Biochemist: The target is a protein containing a chaperone DnaJ C-terminal domain, and our sequence may cover just one domain of it. The binder is an antibody Fv.

Target sequence: MKFQAKVHTPMYDHNDKKYIRLVIPENCVQIIQRMHINKTHLIQNERVDNPLDGHILTVKVPFRYRRVMCEVRGRPMQSLIKDDEVEVTADFKGVWNVGGYSGYSWVLLSASCNS

Starting Fv: VH: EVQLVESGGGLVQPGGSLRLSCAASGFTISDYKMNWVRQAPGKGLEWVGEIVSLNKLTTTHYAESVKGRFTISRDDSKNSLYLQMNSLKTEDTAVYYCARWGGVKPRKPRGGSEPGPWGQGTTVTVSS VL: DIVMTQTPLSLSVTPGQPASISCKSSQSLVNDQGSIYLNWVLQKPGQSPQRLIYEASNRFSGVPDRFSGSGSGTDFTLKISRVEAEDVGVYYCMQGLEPKTFGQGTKLEIK

Structure prediction before any mutation:
Amino acid sequence: MKFQAKVHTPMYDHNDKKYIRLVIPENCVQIIQRMHINKTHLIQNERVDNPLDGHILTVKVPFRYRRVMCEVRGRPMQSLIKDDEVEVTADFKGVWNVGGYSGYSWVLLSASCNS
Amino acid sequence: EVQLVESGGGLVQPGGSLRLSCAASGFTISDYKMNWVRQAPGKGLEWVGEIVSLNKLTTTHYAESVKGRFTISRDDSKNSLYLQMNSLKTEDTAVYYCARWGGVKPRKPRGGSEPGPWGQGTTVTVSS
Amino acid sequence: DIVMTQTPLSLSVTPGQPASISCKSSQSLVNDQGSIYLNWVLQKPGQSPQRLIYEASNRFSGVPDRFSGSGSGTDFTLKISRVEAEDVGVYYCMQGLEPKTFGQGTKLEIK
């Protein structure tokens, strides 16, 4: 899924993984909501981590060997701050269920981070 | 304090209709996935269907045996789940349970995995 | 639909002895993320069903540790290390993929 976004929360660490939060267009919100509800039957637990909060999508950033492992054009992902514009391709990985928690997983496939 | 109570069961003739209700207390029904499960006399459990709401979208799923005849709905203002049963068959004779099964919205992290409640059941008899 | 096959369909056990119930699915119950969609449900005499085990091996809060679940893919087992009088009832495996389906049930009785 490819879209224009604005950085809400710059790249950060959580549970030894990297994430970014993006303000996304309304048409993308509606598409993602439908993608999530079509997979909600796979949610097993009552504690749910939904990466979509209003217009804000939390996306996992592949990170290994101290670098971003997906394709990045232009500026480094690490240089992005709130309100910077970015074009991203993100992949919906489906539902996860771990340790009594469930959620939906979005992973960054590529980013174009122009100044 | 968390409870589900089914009602509306009874005797109906084949081809008839019946509406079951499930009243929830101690939790907000729209925060969860809600299910209907039935058990024919002397038989095992059979899943009937589910209703799920997420971000104001609602979807339902049904077992093939009831698809097109049964409709699951919810009334959030009454915190209640419903099962509309049409074109009833003798094979639909069962005790019908409602059950809470999974969540749908972000919740604060907490330890422990609590089973969702089941109601006591309501009996539907389809007989000439 | 995914067919769930339980064996045995009936068990008679002396108190304090172990019990074991097998459940086989007609296809894998593991999703792309490695989650296992196998549940165990107990219905005690005259009571509503209650869930015991989720994700094949995880006990719900309040379930005694003498209950253990195991397995992955298509083959699953519920074990009770020492059966007690309160354990009598019918045990169902249930798959949570789609559409949800139950095994035939295994009736556990005390000798």

Where on the target does the antibody sit?

Structural biologist: It covers a helical stretch from Gln33 to Leu42, the loop from Ile43 to Glu46, and the strand residues Arg47 and Val48. The light chain also reaches a second segment around target Lys93, Val95 and Asn97. Numbering runs sequentially along each chain, with no antibody scheme applied. Every structure and binding change here is computed, and none is measured.

Biochemist: Each mutant is compared with the parent, meaning the best design so far. Is binding to the target enhanced by heavy E50A?

Structural biologist: No, it is predicted to be diminished. Heavy Glu50, in CDR-H2, only grazes target His41, yet with alanine there the complex can't be placed reliably. A carboxylate is a reasonable neighbour for a histidine, so removing it may cost some polar complementarity, though so faint a contact hardly explains the loss. The parent stays.

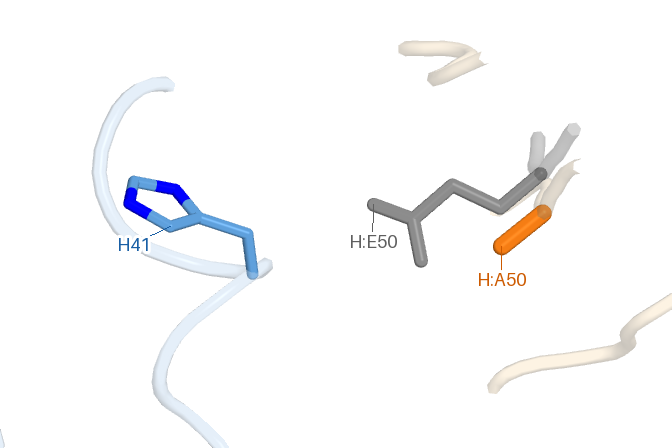
Heavy E50A beside target His41, with the old side chain in gray, the new one in orange and the target in blue. These views use one predicted model apiece and draw its polar contacts as dashes; some don't hold up in repeat predictions, and the text doesn't count them.

Biochemist: Should I prioritize light Y37H when choosing which binders to make?

Structural biologist: No, deprioritize it; predicted binding falls sharply. Light Tyr37, in CDR-L1, lies against target Leu42 and Gln44 and hydrogen-bonds to the Leu42 backbone and to Asn97, linking both segments of the site. The mutant has no trustworthy binding mode. Histidine is aromatic and polar too, but probably too short to span the same gap.

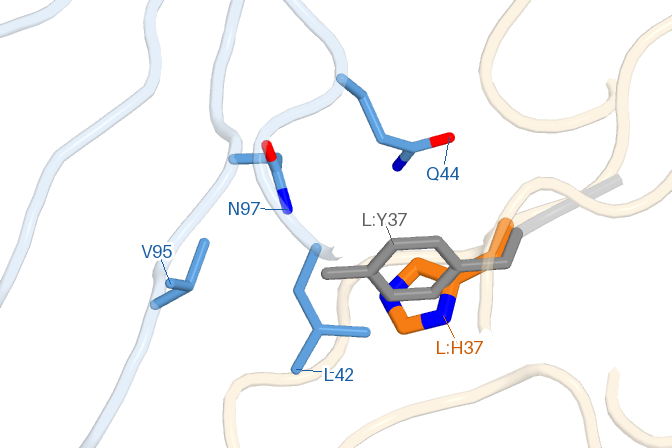
Light Y37H laid onto the parent's pose, with target Leu42, Gln44, Val95 and Asn97.

Biochemist: Will the target be bound less tightly after light E98Q?

Structural biologist: No, about equally tightly, by prediction. Light Glu98, in CDR-L3, rests against target His41 and hydrogen-bonds to it. Glutamine keeps the packing without the bond, while light framework Tyr54 picks up a contact with target Gly100. The charge at this position seems dispensable, but with no gain the swap isn't kept.

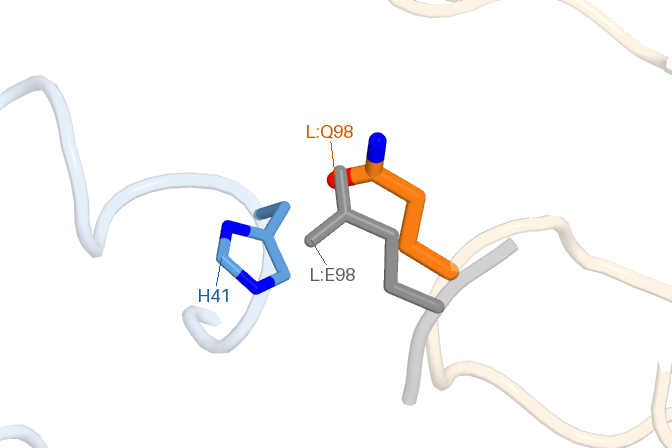
Light E98Q next to target His41.

Biochemist: How does heavy R107Q alter the interaction between binder and target?

Structural biologist: It leaves the modelled interaction essentially unaltered. Heavy Arg107, in CDR-H3, lies along target Arg47 and makes a backbone-to-backbone hydrogen bond with Val48. Glutamine still meets Arg47 and bonds to the target's Glu46 backbone instead. Heavy Lys33 and Glu50 settle against target His41, and light Tyr54 against target Gly100. The exchanges appear to cancel, and the parent keeps its arginine.

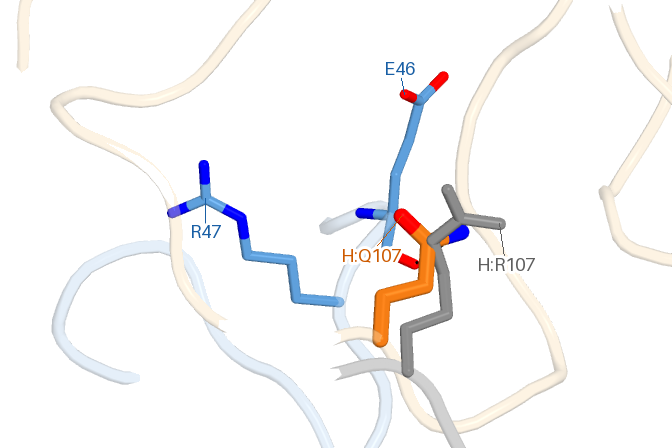
Heavy R107Q with target Glu46 and Arg47.

Biochemist: If the parent acquires heavy G102Y, which direction does binding move?

Structural biologist: Steeply downward, the prediction says. Heavy Gly102, in CDR-H3, skims target Gln44, Asn45 and Glu46, and with tyrosine no dependable complex emerges. My inference is that a large ring has no room so near the target loop, or that CDR-H3 needs a backbone shape that glycine adopts easily.

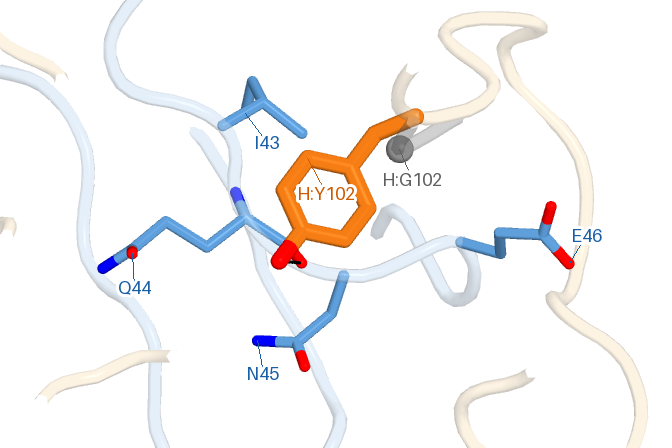
Heavy G102Y alongside target Ile43, Gln44, Asn45 and Glu46.

Biochemist: True or false: light Y37V would boost the binder's affinity.

Structural biologist: False; computed affinity goes down a long way, and the mutant's placement is uncertain. Valine is short, branched and unable to hydrogen-bond through its side chain. It presumably can neither cover target Leu42 and Gln44 as the tyrosine ring does nor reach across to Asn97.

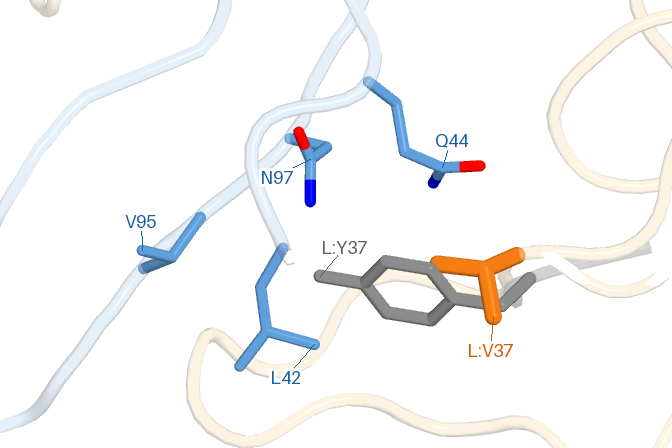
Light Y37V superposed on the parent's pose, with target Leu42, Gln44, Val95 and Asn97.

Biochemist: Is binding enhanced by light Y37L?

Structural biologist: No, it is expected to be greatly diminished, again without a convincing docked arrangement. Leucine offers more hydrophobic bulk than valine, but nothing to bond with the target's Leu42 backbone or Asn97. Taken together, histidine, valine and leucine suggest that this spot needs tyrosine's combination of a flat ring and a hydroxyl at its far end.

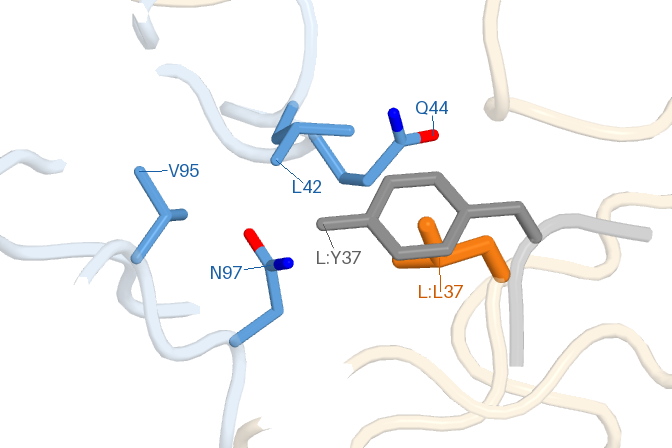
Light Y37L among target Leu42, Gln44, Val95 and Asn97.

Biochemist: Should heavy K108W be a priority to make?

Structural biologist: No particular reason; predicted binding is about unchanged. Heavy Lys108, in CDR-H3, just brushes target Arg47, and tryptophan finds no lasting contact. Light Tyr54 gains its contact with target Gly100, while light Glu98 loses its hydrogen bond to target His41. A big aromatic group presumably adds little unless it has a surface to lie on.

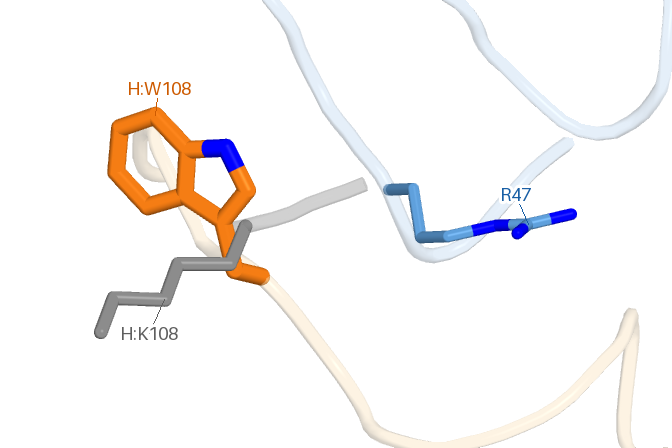
Heavy K108W shown with target Arg47.

Biochemist: Will the target be held less tightly after heavy T59W?

Structural biologist: Yes, less tightly, as modelled. Heavy Thr59, in CDR-H2, sits against Ile37 on the target helix, and the tryptophan mutant can't be positioned with confidence. Heavy Leu54 and Leu57 already share that isoleucine, so an indole may overcrowd the patch.

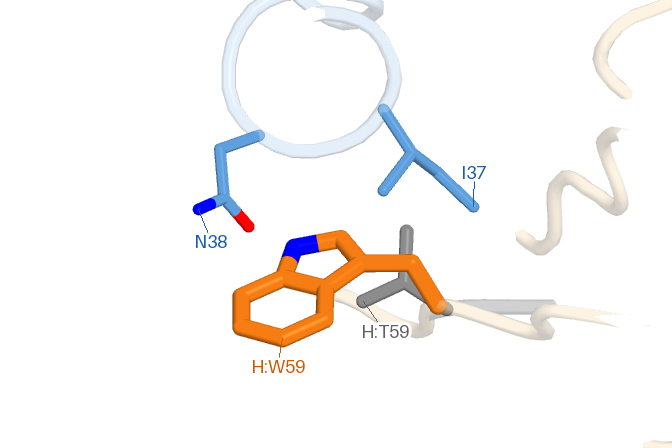
Heavy T59W near target Ile37 and Asn38.

Biochemist: Tell me what heavy K108V does to the interaction.

Structural biologist: It leaves the computed strength much as it is. Valine makes fuller contact with target Arg47 than lysine does, and light Tyr54 again meets target Gly100, without any net benefit. Lysine, tryptophan and valine all fare alike, so the position looks tolerant. The starting design is still the parent.

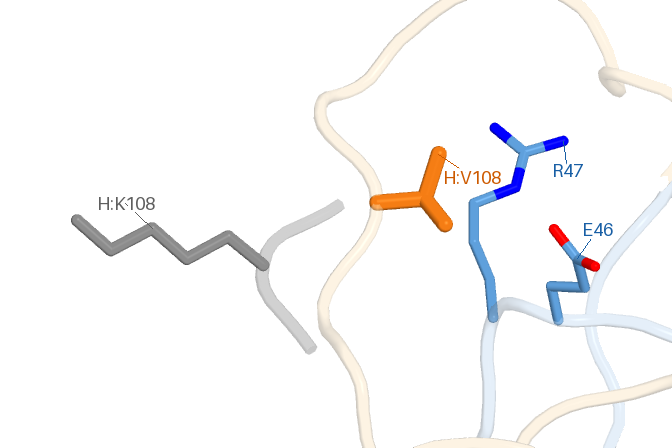
Heavy K108V with target Glu46 and Arg47, the parent laid onto the mutant's pose.

Biochemist: Suppose the parent acquires heavy P109T. Which way does binding move?

Structural biologist: Upward, according to the prediction, and this mutant becomes the parent. Heavy Pro109, in CDR-H3, has only glancing contact with target Arg47 and Tyr101, and threonine merely grazes Arg47. The gains lie elsewhere: the backbone of heavy Gly111 hydrogen-bonds to target Arg47, and light Tyr54 meets target Gly100, although light Glu98 loses its bond to target His41. The Tyr54 contact also appears in neutral mutants, so the likelier reason is that removing proline lets the loop present its backbone to Arg47.

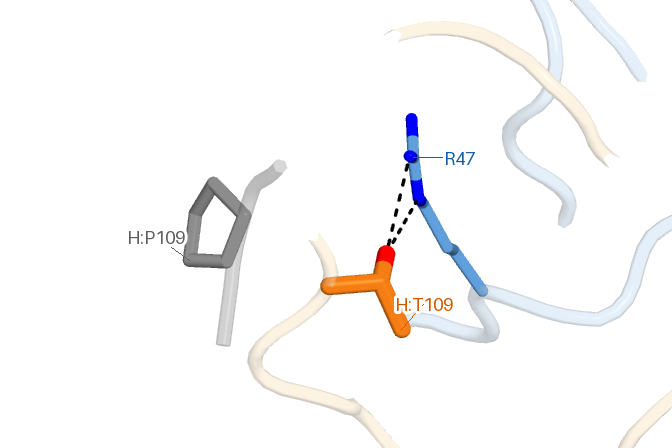
Heavy P109T with target Arg47, the earlier binder laid onto the mutant's pose.

Biochemist: True or false: adding heavy S113P would boost affinity.

Structural biologist: True, predicted affinity goes up, so the parent now carries heavy P109T+S113P. Heavy Ser113, also in CDR-H3, scarcely reaches target Gly100, whereas proline nestles against it. Glycine leaves its backbone exposed, which may suit a compact ring. Heavy Lys105 also gains a backbone-to-backbone hydrogen bond with target Val48, and the bond from light Glu98 to target His41 returns.

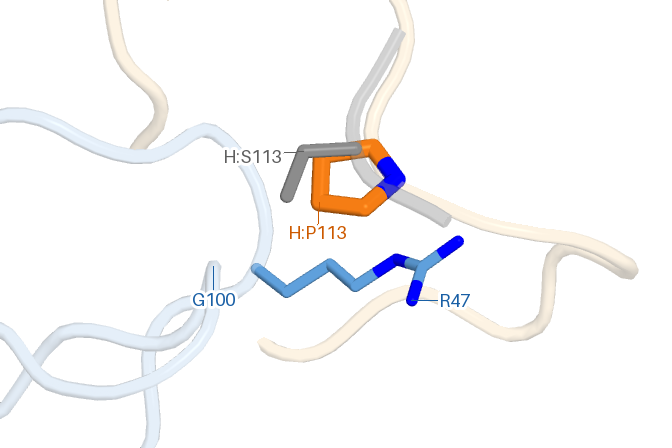
Heavy S113P with target Arg47 and Gly100.

Biochemist: Is binding enhanced by heavy G112P?

Structural biologist: Yes, it is predicted to be enhanced, and the swap joins the parent. Glycine and proline alike only skim target Arg47, so direct contact doesn't explain it. Elsewhere, heavy Arg107 comes to rest on target Arg47 and light Glu55 hydrogen-bonds to the target's Gly100 backbone, while light Glu98 again loses its bond to target His41. Proline restricts the backbone, and here it may hold CDR-H3 nearer its bound shape.

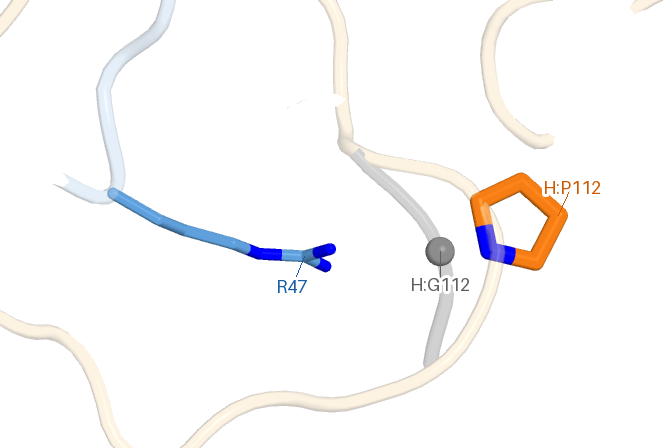
Heavy G112P beside target Arg47.

Biochemist: Should I prioritize heavy G103K?

Structural biologist: No, deprioritize it; modelled binding falls a great deal. Heavy Gly103, in CDR-H3, hydrogen-bonds backbone to backbone with target Asn45, and the lysine mutant has no reliable fit. Such a bond brings the main chains close, probably leaving little room for a long side chain. Lysine may also disfavor the local backbone geometry.

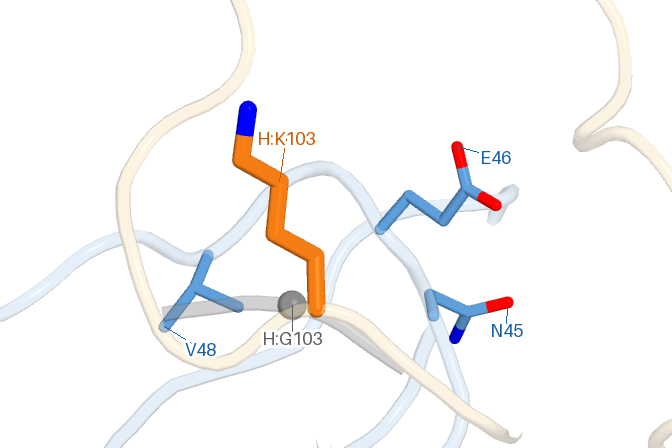
Heavy G103K with target Asn45, Glu46 and Val48.

Biochemist: Will the target be bound less tightly after heavy E50I?

Structural biologist: Yes, far less tightly, in the prediction. In this parent heavy Glu50 lies against target His41, and with isoleucine the arrangement of the complex is in doubt. Both alanine and isoleucine lose, albeit in different parents, which suggests that the position needs glutamate's polarity or charge and that hydrophobic bulk is no substitute.

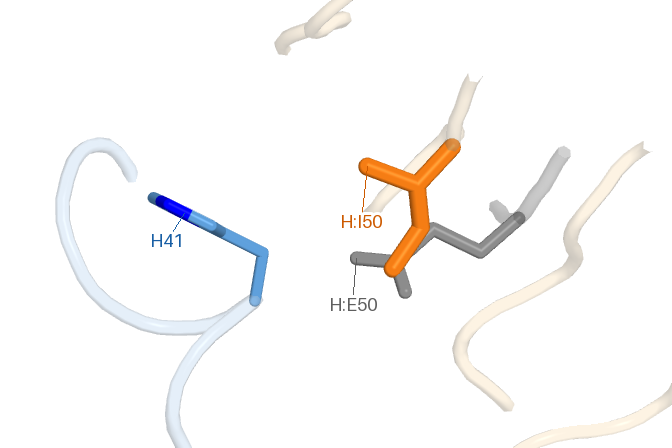
Heavy E50I next to target His41.

Biochemist: How does light N39L alter the interaction?

Structural biologist: The predicted interaction stays about the same. Light Asn39, in CDR-L1, is at the edge of contact with target Gln44, and so is leucine. The amide seems to contribute little to binding, and the swap isn't carried forward.

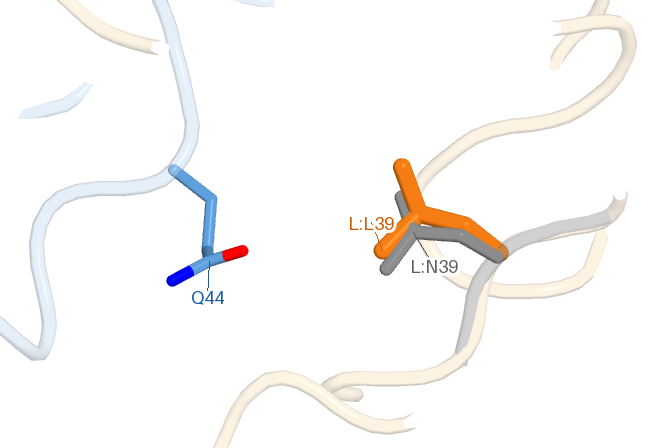
Light N39L near target Gln44.

Biochemist: Which design comes out best overall?

Structural biologist: Heavy P109T+G112P+S113P, with the light chain unchanged. It is predicted to bind far better than the starting Fv, and its interface is modelled with confidence. In that complex, heavy Thr109 also hydrogen-bonds to target Arg47.

Its sequence is: VH: EVQLVESGGGLVQPGGSLRLSCAASGFTISDYKMNWVRQAPGKGLEWVGEIVSLNKLTTTHYAESVKGRFTISRDDSKNSLYLQMNSLKTEDTAVYYCARWGGVKPRKTRGPPEPGPWGQGTTVTVSS VL: DIVMTQTPLSLSVTPGQPASISCKSSQSLVNDQGSIYLNWVLQKPGQSPQRLIYEASNRFSGVPDRFSGSGSGTDFTLKISRVEAEDVGVYYCMQGLEPKTFGQGTKLEIK

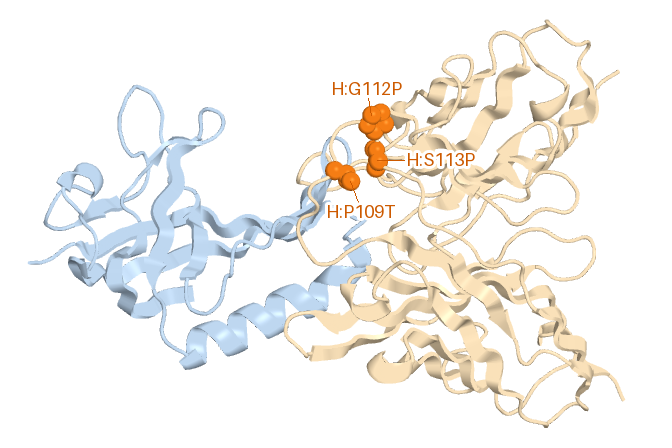
The whole final complex, with the target in pale blue, the binder in pale orange and the side chains of heavy P109T+G112P+S113P as orange spheres.

Biochemist: So what does this target want from a binder?

Structural biologist: The predictions favor light Tyr37 bridging target Leu42, Gln44 and Asn97, and heavy Gly102 and Gly103 running close along the target loop. At the helix, they favor heavy Glu50 beside target His41 and a modest side chain such as heavy Thr59 on target Ile37. The gains come in CDR-H3, from heavy Thr109, Pro112 and Pro113 near target Arg47 and Gly100, apparently through loop shape as well as direct contact. Proline's value depends on position, since it pays to remove one and add others.

Other modelled contacts look worth preserving, though no swap tests them. Heavy Lys33 bonds to the target backbone at the end of the helix, heavy Leu54 and Leu57 cover target Ile37, heavy Arg100 forms a salt bridge with target Glu46, and light Glu55 bonds to target Asn45.

Heavy positions 107 and 108 and light positions 39 and 98 accept the swaps tried without benefit. The predictions argue against shortening light Tyr37, putting large side chains at heavy 59, 102 or 103, and making heavy 50 nonpolar.